The target is an antitoxin from Actinomycetes.

Target sequence: MTISASEARSRFFPLIQQVNDDHVPVRISSKGGDAILMSAEDYDSWQETIYLLRSPANARRLMEAVARDRAGTSEVVKTMDELESLAGDV

Starting nanobody, numbered sequentially along its chain: QVQLVETGGGLVQAGGSLRLSCAASGSTFGIVLIGWFRQAPGKEREFVATIVWIEGNTYYADSVKGRFTISRDNGKNMVYLQMHSLKPEDTAIYYCAAVKLVLGRPPRLLYYWGQGTQVTVSS

Structure prediction before any mutation:
């Protein structure tokens, strides 16, 4: 969802509640550039996933799993525990 | 949706070089990895190389280490696979793929494929 900076300003507190309730980021457009409003919990979860993928072993395992996926879909559901299990197979 | 377009394939003699390009467009927010796979006739698709989107770390399959280099162009959403010392065994359709992290509980990983570009290495 994309909204203007003026609309975001007028709806700021409801937007905070909205992104925390539905876990869908909001893009805020302006002449000075665009910003993303998202819940802090979702941001933290995203950062944890990126951190795990900094490991060469984890990134390689993920890409090799992508190569073996022969289902008709491009979607794979991973929890943080499943990603940590890939990393922690030590 | 993420759209991936590969270019740069073709016919080359053994020992030669090629550079493949992958252009990513569309909803690219959340991409964490982009990489290359290949599929030779009658074989399963295999991983070739990947680059971590933000930090630029690279990883290679053992079969291509020292011969192939993956890189990206800052600010252009372009990823390259520079291939040197090509062998007939490198003959395959080369696919670009991207892995995107989608927020939620749990977070989800989606992957997208390009249409592929043919690389043929003649002996």
């Amino acid at each position: 969802m994309t909204i203007s900076a003026s609309e975001a300003r007028s709806r700021f507190f409801p937007l905070i509640q909205q992104v925390n309730d539905d876990h869908v980021p909001v893009r805020i457009s302006s002449k000075g550039g665009d910003a993303i409003l998202m819940s802090a919990e979702d941001y933290d979860s995203w950062q944890e996933t990126i951190y795990l993928l900094r490991s060469p072993a984890n990134a390689r395992r993920l890409m090799e799993a992508v190569a073996r996926d022969r289902a008709g879909t491009s979607e794979v559901v991973k929890t943080m525990d499943e990603l940590e299990s890939l990393a922690g197979d030590v | 949706q993420v759209q991936l377009v590969e270019t740069g394939g073709g016919l080359v003699q053994a020992g030669g070089s090629l550079r493949l390009s992958c252009a990513a467009s569309g909803s690219t927010f959340g991409i964490v990895l982009i990489g290359w796979f290949r599929q030779a006739p009658g074989k399963e698709r295999e991983f070739v190389a990947t680059i971590v989107w933000i930090e630029g770390n690279t990883y290679y399959a053992d079969s291509v280490k020292g011969r192939f280099t993956i890189s990206r162009d800052n600010g252009k959403n372009m990823v390259y696979l520079q291939m040197h010392s090509l062998k007939p065994e490198d003959t395959a359709i080369y696919y670009c793929a991207a892995v995107k992290l989608v927020l939620g509980r749990p977070p989800r990983l989606l992957y997208y494929w390009g249409q592929g570009t043919q690389v043929t290495v003649s002996s």

All structures and effects on binding described here are computed predictions, not laboratory measurements.

What happens when the binder takes p.Gly30Arg in CDR1 and p.Tyr59Arg in CDR2? Gly30 grazes target Trp46, while Tyr59 rests on target Pro56 and Ala59 and hydrogen-bonds to the Arg54 backbone. The pair is predicted to be deleterious, so the starting design remains the baseline. No reliable binding geometry emerges. Added bulk, or positive charge near target Arg54 and Arg60, may be responsible.

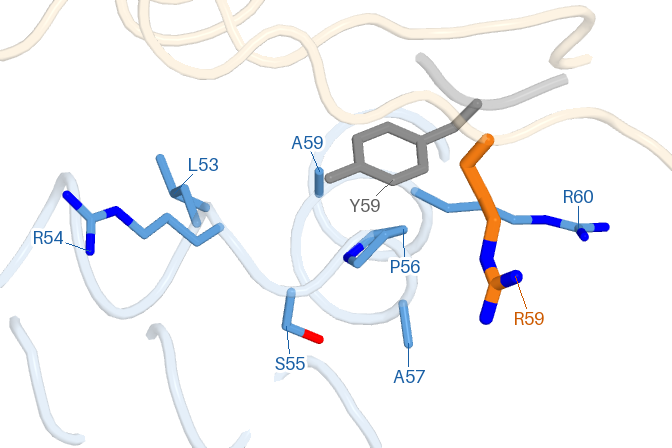
The p.Tyr59Arg site near target Arg54, Pro56 and Arg60, with the old side chain gray, the new one orange and target residues blue. Throughout, dashed lines are the polar contacts of just the one model drawn; some don't hold up in repeat predictions, and the text doesn't count them.

How does p.Val52Trp fare in CDR2, where valine only brushes target Leu53? It is predicted to be neutral and is not kept. The larger ring lies against target Leu53 and Arg54, but binder Val32 loses Leu53 and other contacts shift, so gains and losses may cancel.

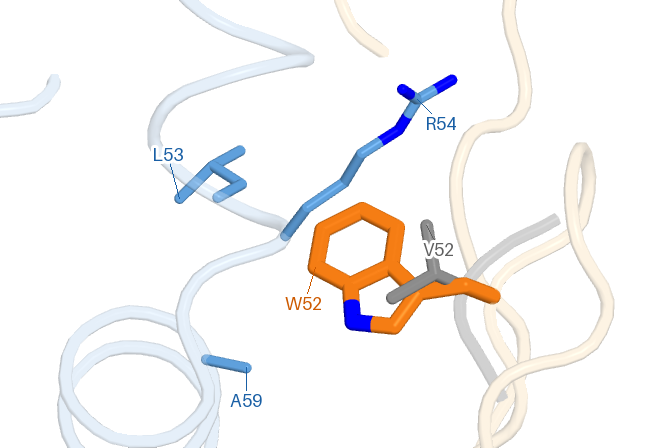
Binder p.Val52Trp beside target Leu53, Arg54 and Ala59.

What comes of combining p.Phe29Tyr, p.Gly30Ile, p.Thr50Lys and p.Leu103Ala, spread over all three CDRs? Phe29 and, faintly, Gly30 meet target Trp46; Thr50 touches target Met63, and Leu103 touches target Pro25 and Asp42. The set is predicted to be strongly deleterious and is discarded. The candidate cannot be placed with confidence. A charge against methionine and a shortened hydrophobic side chain at 103 are both plausible causes.

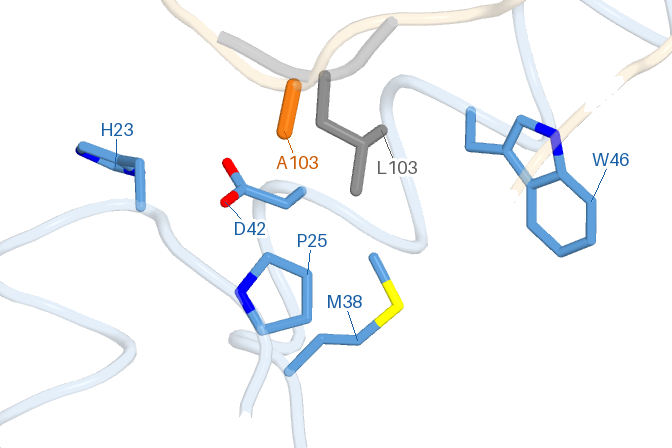
Binder p.Leu103Ala near target Pro25, Met38 and Asp42.

What does p.Leu103Phe do in CDR3, where leucine lies against target Pro25 and Asp42? This mutation is predicted to be beneficial and enters the baseline. Phenylalanine keeps both partners and adds target Met38 and Trp46, while binder Phe29 gains target Ile36 and Met38. The broad aromatic ring probably fills this largely hydrophobic patch better than leucine does.

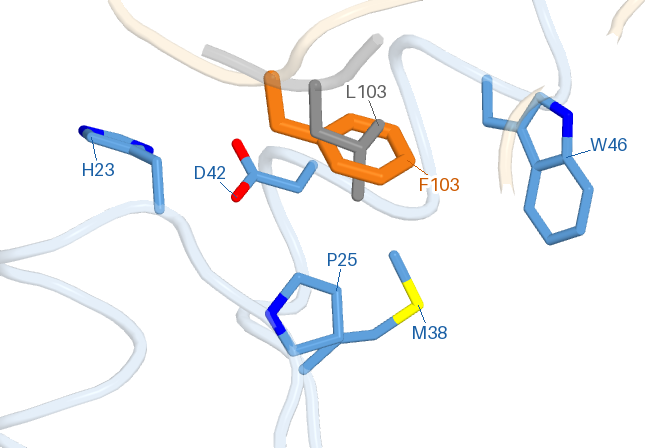
Binder p.Leu103Phe among target Pro25, Met38, Asp42 and Trp46.

What if CDR3 takes p.Phe103Leu together with p.Leu110Glu? Phe103 covers the patch just described, and Leu110 touches target Glu75 and Val77. The predicted effect is deleterious, and the baseline stands. Leu103 gives up target Met38 and Trp46, and Glu110 finds no lasting partner. Losing the ring is a likely cost, and repulsion from target Glu75 may add to it.

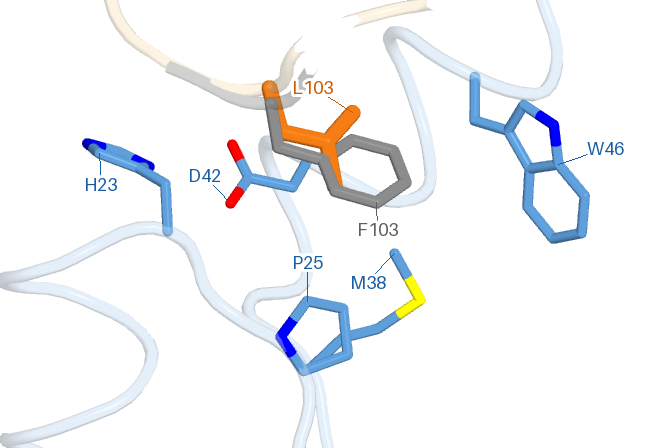
Binder p.Phe103Leu with target Pro25, Met38, Asp42 and Trp46.

How does the binder respond to p.Glu55Leu in CDR2? The glutamate touches target Ile50 and forms a salt bridge with target Arg54. The exchange is predicted to be neutral, so Glu55 stays. Leucine touches both residues without the charge pair, suggesting that nonpolar contact can stand in for this salt bridge.

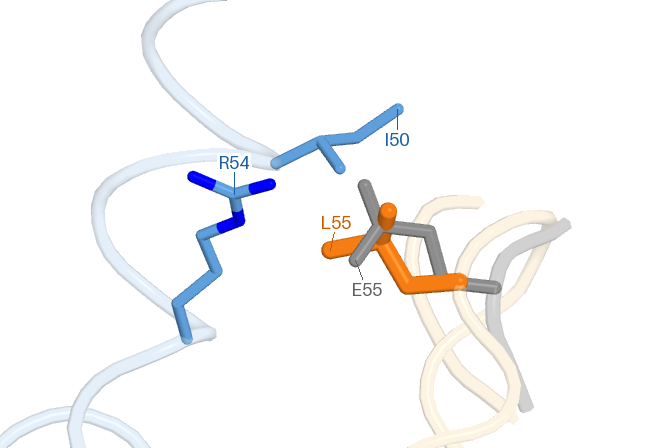
Binder p.Glu55Leu next to target Ile50 and Arg54.

What does p.Val52Trp do now that the baseline carries Phe103? Here Val52 sits against target Leu53. In this setting the mutation is predicted to be deleterious and is left out. Tryptophan reaches target Ile50, Leu53 and Arg54, but binder Phe29 loses target Pro25, Ile36 and Met38. Accommodating the ring may pull CDR1 away from its own patch.

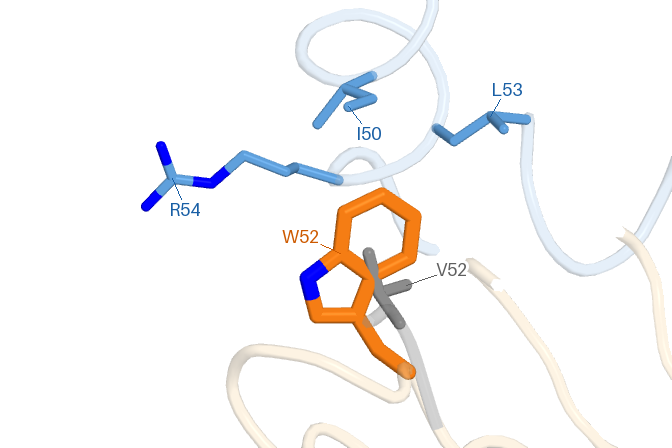
Binder p.Val52Trp alongside target Ile50, Leu53 and Arg54.

What follows from p.Tyr59Gly in CDR2? The tyrosine hydrogen-bonds to the backbone of target Leu53 and Arg54 and rests on Pro56 and Ala59. Its removal is predicted to be neutral, leaving the baseline unchanged. Glycine scarcely reaches target Pro56, but binder Leu33 and Thr50 now meet target Ala59, and binder Phe47 meets target Arg60, which may compensate.

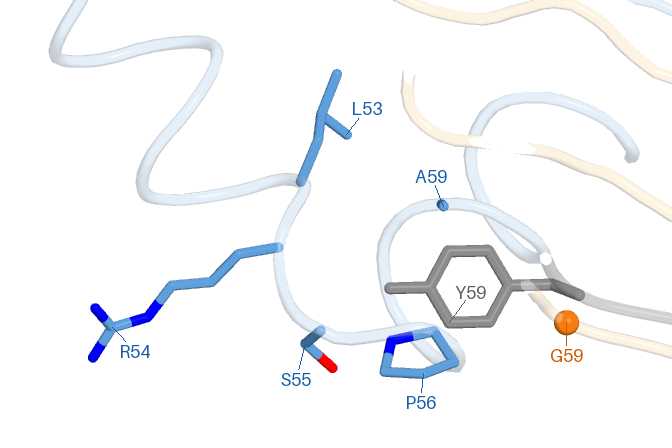
Binder p.Tyr59Gly near target Leu53, Arg54, Pro56 and Ala59.

How does p.Leu33Arg fare in CDR1, where leucine contacts target Leu53 and Met63? It is predicted to be strongly deleterious, and Leu33 is retained. No dependable complex is modelled. The likely problem is a long, charged side chain entering a hydrophobic site that cannot replace the water it sheds.

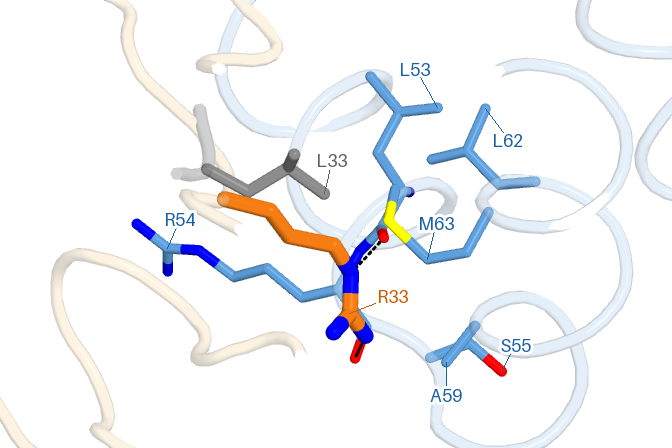
Binder p.Leu33Arg with target Leu53, Leu62 and Met63.

What happens when p.Val52Trp is paired with p.Leu101His in CDR3? Val52 touches target Leu53, and Leu101 touches target Trp46. Together they are predicted to be beneficial, and both join the baseline. Trp52 hydrogen-bonds to the backbone of target Leu53 and lies against Leu53, Arg54 and Ala59. His101 keeps target Trp46 and hydrogen-bonds to Ser45 and Thr49.

Only His101 separates this candidate from the previous Trp52 candidate, so histidine makes the difference in this background. Its polar ring probably suits the two target hydroxyl groups, with which a leucine side chain cannot hydrogen-bond. Whether it needs Trp52 is untested.

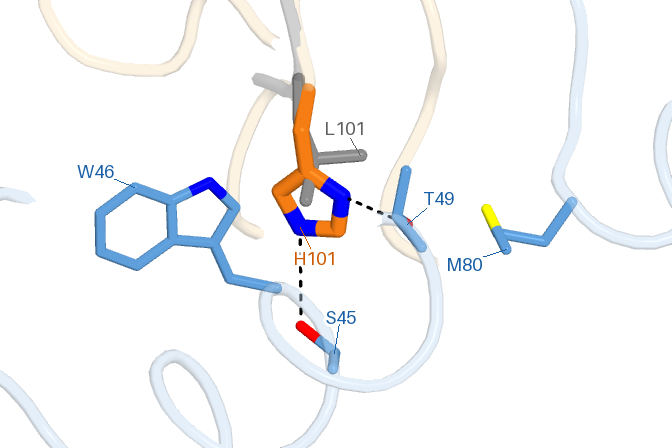
Binder p.Leu101His beside target Ser45, Trp46 and Thr49.

What is the effect of p.Gly30Asp, p.Ile54Gln, p.Arg108Lys and p.Leu109Val together? Gly30 skims target Trp46, and Ile54 in CDR2 leans on it. In CDR3, Arg108 grazes target Val77 and Lys78, while Leu109 touches target Leu83 and shares a backbone hydrogen bond with Lys78. The combination is predicted to be deleterious and is dropped. Val109 preserves those contacts and Lys108 settles against target Val77, Lys78 and Thr79, but Asp30 and Gln54 hardly reach Trp46. Poorer hydrophobic cover of that target ring may outweigh the gains.

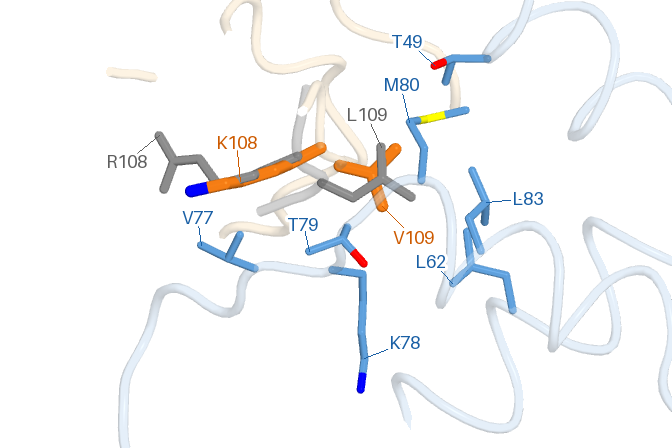
Binder p.Leu109Val and p.Arg108Lys near target Val77, Lys78, Thr79 and Leu83.

What does p.Tyr111His do in CDR3, where tyrosine contacts target Val66, Val76 and Lys78? The predicted effect is neutral, and the mutation is not adopted. Histidine keeps target Val66 and Val76 and trades Lys78 for a hydrogen bond to Asp69, apparently an even exchange.

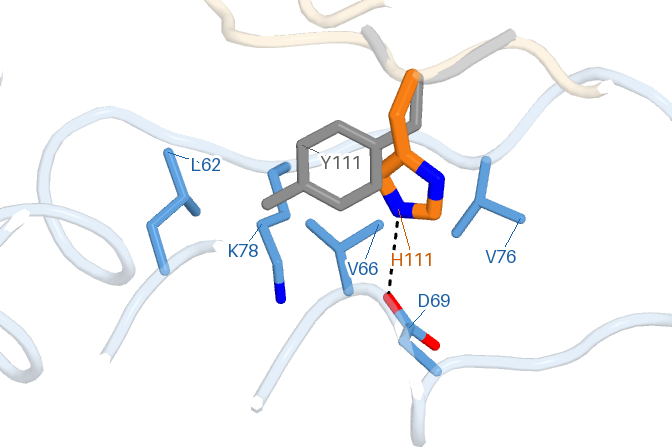
Binder p.Tyr111His among target Val66, Asp69, Val76 and Lys78.

How does p.Gly30Ser fare in CDR1, where glycine makes only glancing contact with target Trp46? It is predicted to be beneficial and is carried forward. Serine rests against the tryptophan. A small side chain may close a gap there, and replacing flexible glycine may also steady the loop.

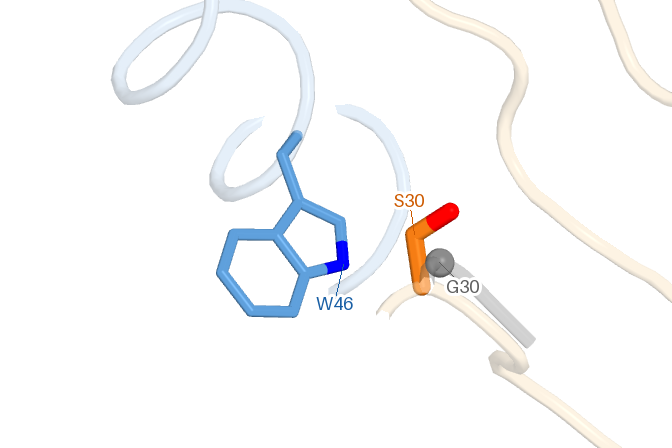
Binder p.Gly30Ser next to target Trp46.

What comes of p.Tyr59Leu in CDR2 with p.Val102Ile, p.Leu110Lys and p.Tyr111His in CDR3? In this baseline Tyr59 touches target Arg60, Val102 has no stable partner, and Leu110 meets target Glu75 and Val77. Tyr111 contacts target Val66 and Val76 and hydrogen-bonds to Asp69. The set is predicted to be beneficial, and all four enter the baseline.

Leu59 keeps target Arg60, Ile102 still lacks a partner, and Lys110 lies against target Ser74 and Glu75, where its positive charge may be welcome. His111 keeps the tyrosine's contacts, adds target Ser74 and Glu75, and hydrogen-bonds to the Ser74 backbone through both its backbone and its side chain. A closer fit to this target loop is a plausible reason, but His111 alone is predicted to be neutral on the earlier baseline, and no single mutation can take the credit.

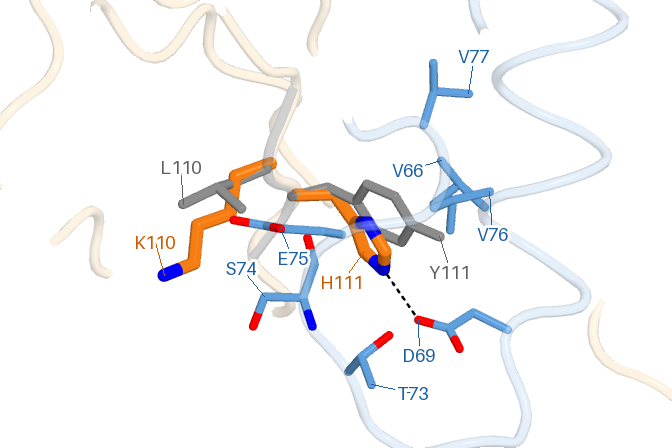
Binder p.Tyr111His and p.Leu110Lys with target Asp69, Ser74, Glu75 and Val76.

What if CDR3 receives p.Phe103Ile, p.Gly104Met, p.Arg105Ser and p.Leu109Lys? Phe103 covers the patch around target Met38, Gly104 brushes target His23 and Asp42, Arg105 forms a salt bridge with target Glu41, and Leu109 touches target Leu62, Val77 and Leu83. These mutations are predicted to be strongly deleterious, and none is kept. The candidate has no trustworthy placement. Losing the ring, losing the salt bridge and putting a charge among hydrophobic residues could each contribute.

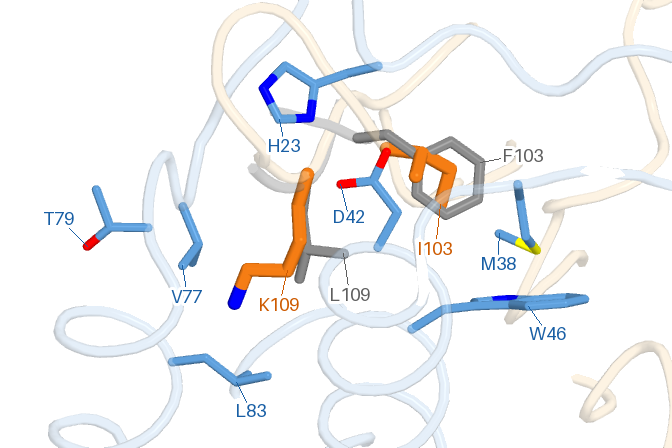
Binder p.Leu109Lys and p.Phe103Ile, overlaid on the baseline's pose, near target Met38, Trp46, Val77 and Leu83.

How do p.Val32Asp and p.Leu33Pro in CDR1 combine with p.Trp52Phe and p.Leu59Gly in CDR2? Val32, Leu33 and Trp52 all meet target Leu53, Leu33 also touches target Met63, and Leu59 touches target Arg60. The result is predicted to be strongly deleterious, so the baseline holds. Asp32 scarcely reaches Leu53, Pro33 contacts target Leu62 and Met63, Phe52 lacks the hydrogen bond to the Leu53 backbone, and Gly59 has no steady partner. Disruption of the cluster around target Leu53 is a likely cause.

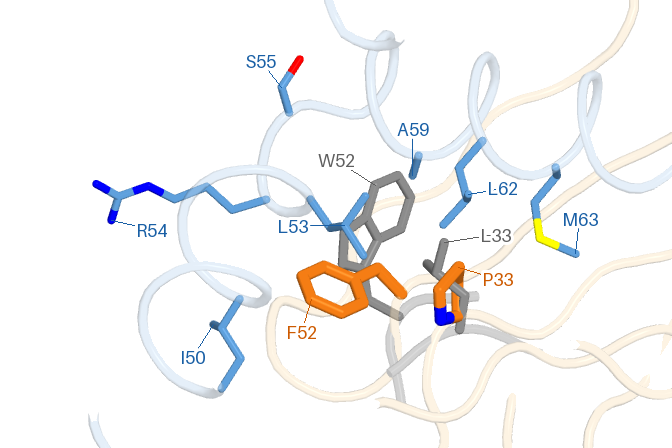
Binder p.Trp52Phe and p.Leu33Pro among target Leu53, Arg54, Leu62 and Met63.

What results from p.Ser30Val, p.Trp52Asp, p.His101Tyr and p.His111Met? Ser30 touches target Trp46, and the other three form hydrogen bonds: Trp52 to target Leu53, His101 to target Ser45 and Thr49, and His111 to target Asp69 and Ser74. This set is predicted to be strongly deleterious and is set aside. Val30 and Tyr101 still touch target Trp46, but Asp52 only grazes Leu53, and Met111 lies against target Met63, Val66 and Ala67. All those hydrogen bonds disappear, which, with the loss of the large ring at 52, probably explains the outcome.

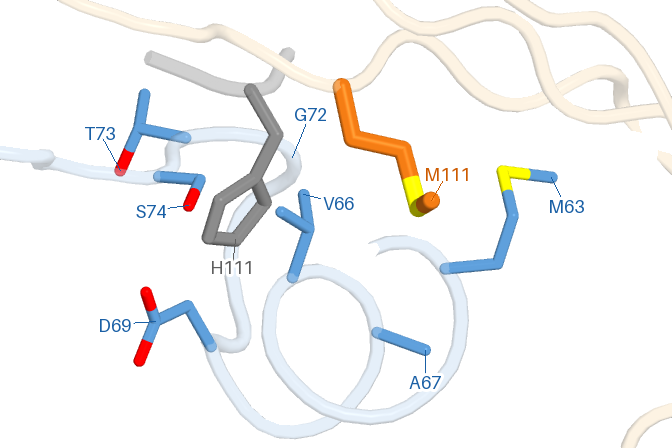
Binder p.His111Met near target Met63, Val66, Asp69 and Ser74.

How does a candidate with p.Phe29Gln, p.Trp52Tyr, p.Glu55Tyr and p.His111Val compare? Phe29 rests on target Ile36 and Trp46, Trp52 and Glu55 both engage target Arg54, and His111 follows the target loop around Ser74. The mutations are predicted to be deleterious and are not retained. Tyr52 preserves the hydrogen bond to target Leu53, and Tyr55 forms one to target Arg54. However, Gln29 merely skims target Trp46 and Val111 keeps only target Val66, so the cost may lie at these two positions.

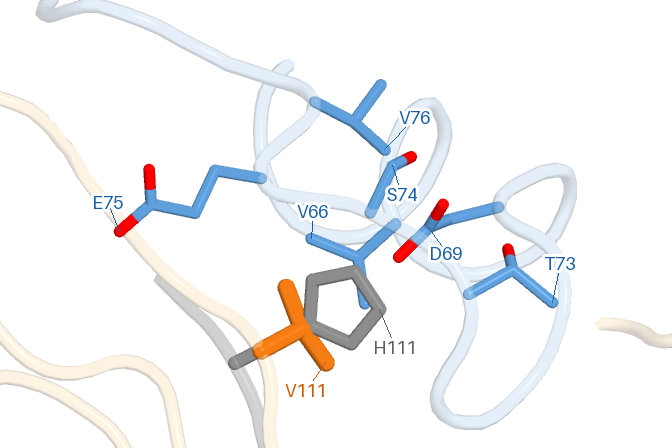
Binder p.His111Val beside target Val66, Asp69 and Ser74.

What happens with p.Trp52Val, p.His101Leu, p.Phe103Leu and p.His111Tyr, each of which restores a starting residue? The baseline's side chains engage the target around Leu53, Ser45, Met38 and Ser74, respectively. The reversal is predicted to be strongly deleterious, and the baseline is kept. Val52 hardly reaches target Leu53, Leu101 keeps only target Trp46, Leu103 retreats to target Pro25 and Asp42, and Tyr111 makes none of the histidine's hydrogen bonds. The four baseline residues thus appear to matter as a group, though their separate shares are unresolved.

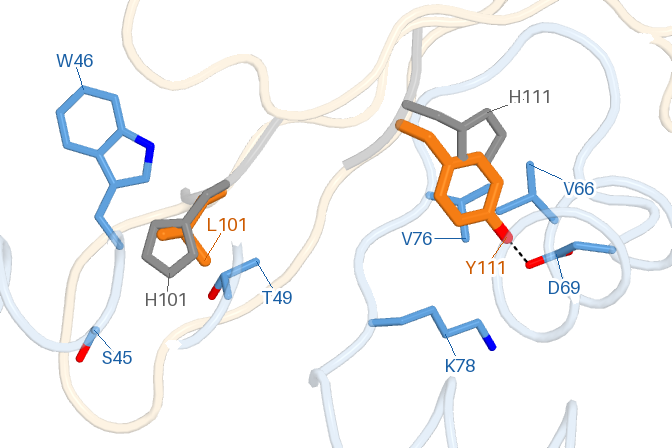
Binder p.His111Tyr and p.His101Leu with target Ser45, Trp46, Thr49, Val66 and Asp69.

The best design overall is predicted to be far better than the start. It carries p.Gly30Ser, p.Val52Trp, p.Tyr59Leu, p.Leu101His, p.Val102Ile, p.Leu103Phe, p.Leu110Lys and p.Tyr111His.

Final sequence: QVQLVETGGGLVQAGGSLRLSCAASGSTFSIVLIGWFRQAPGKEREFVATIWWIEGNTLYADSVKGRFTISRDNGKNMVYLQMHSLKPEDTAIYYCAAVKHIFGRPPRLKHYWGQGTQVTVSS

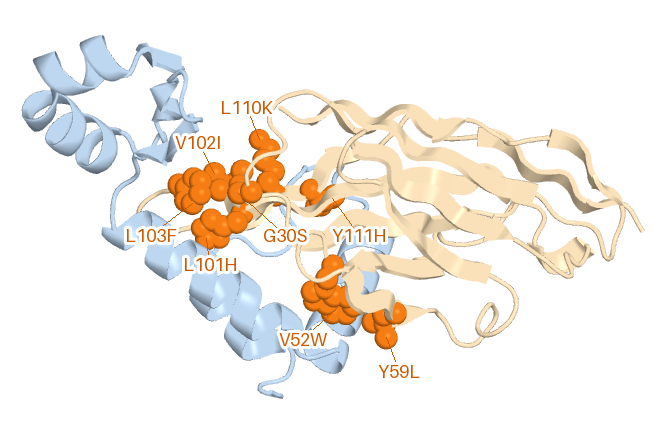
The whole final complex, with the target pale blue, the binder pale orange and side chains that differ from the start as orange spheres.

Against this target, the predictions favor hydrophobic cover combined with well-placed hydrogen bonds. Around target Met38 and Trp46, they favor aromatic binder residues at 103 and probably 29, with a small serine at 30. They favor binder His101 facing target Ser45 and Thr49, and Trp52 against target Leu53 when His101 accompanies it. Along the target loop from Asp69 to Val76, binder His111 and Lys110 are favored as part of a group.

The favored design also keeps nonpolar binder Val32, Leu33 and Leu109 against the surface formed by target Leu53, Leu62, Met63 and Leu83, with framework Phe37, Phe47 and Trp113 around target Met63 and Val66. Binder Glu44 and Arg105 pair with target Arg70 and Glu41, although neither is tested alone. Binder positions 55 and 59 appear more tolerant.

The clearest thing to avoid is arginine at binder position 33. With less certainty, because the evidence comes from combined mutations, the predictions also disfavor charges at 30, 32, 50, 52 and 109, an acid at 110, and replacing the two hydrogen-bonding histidines.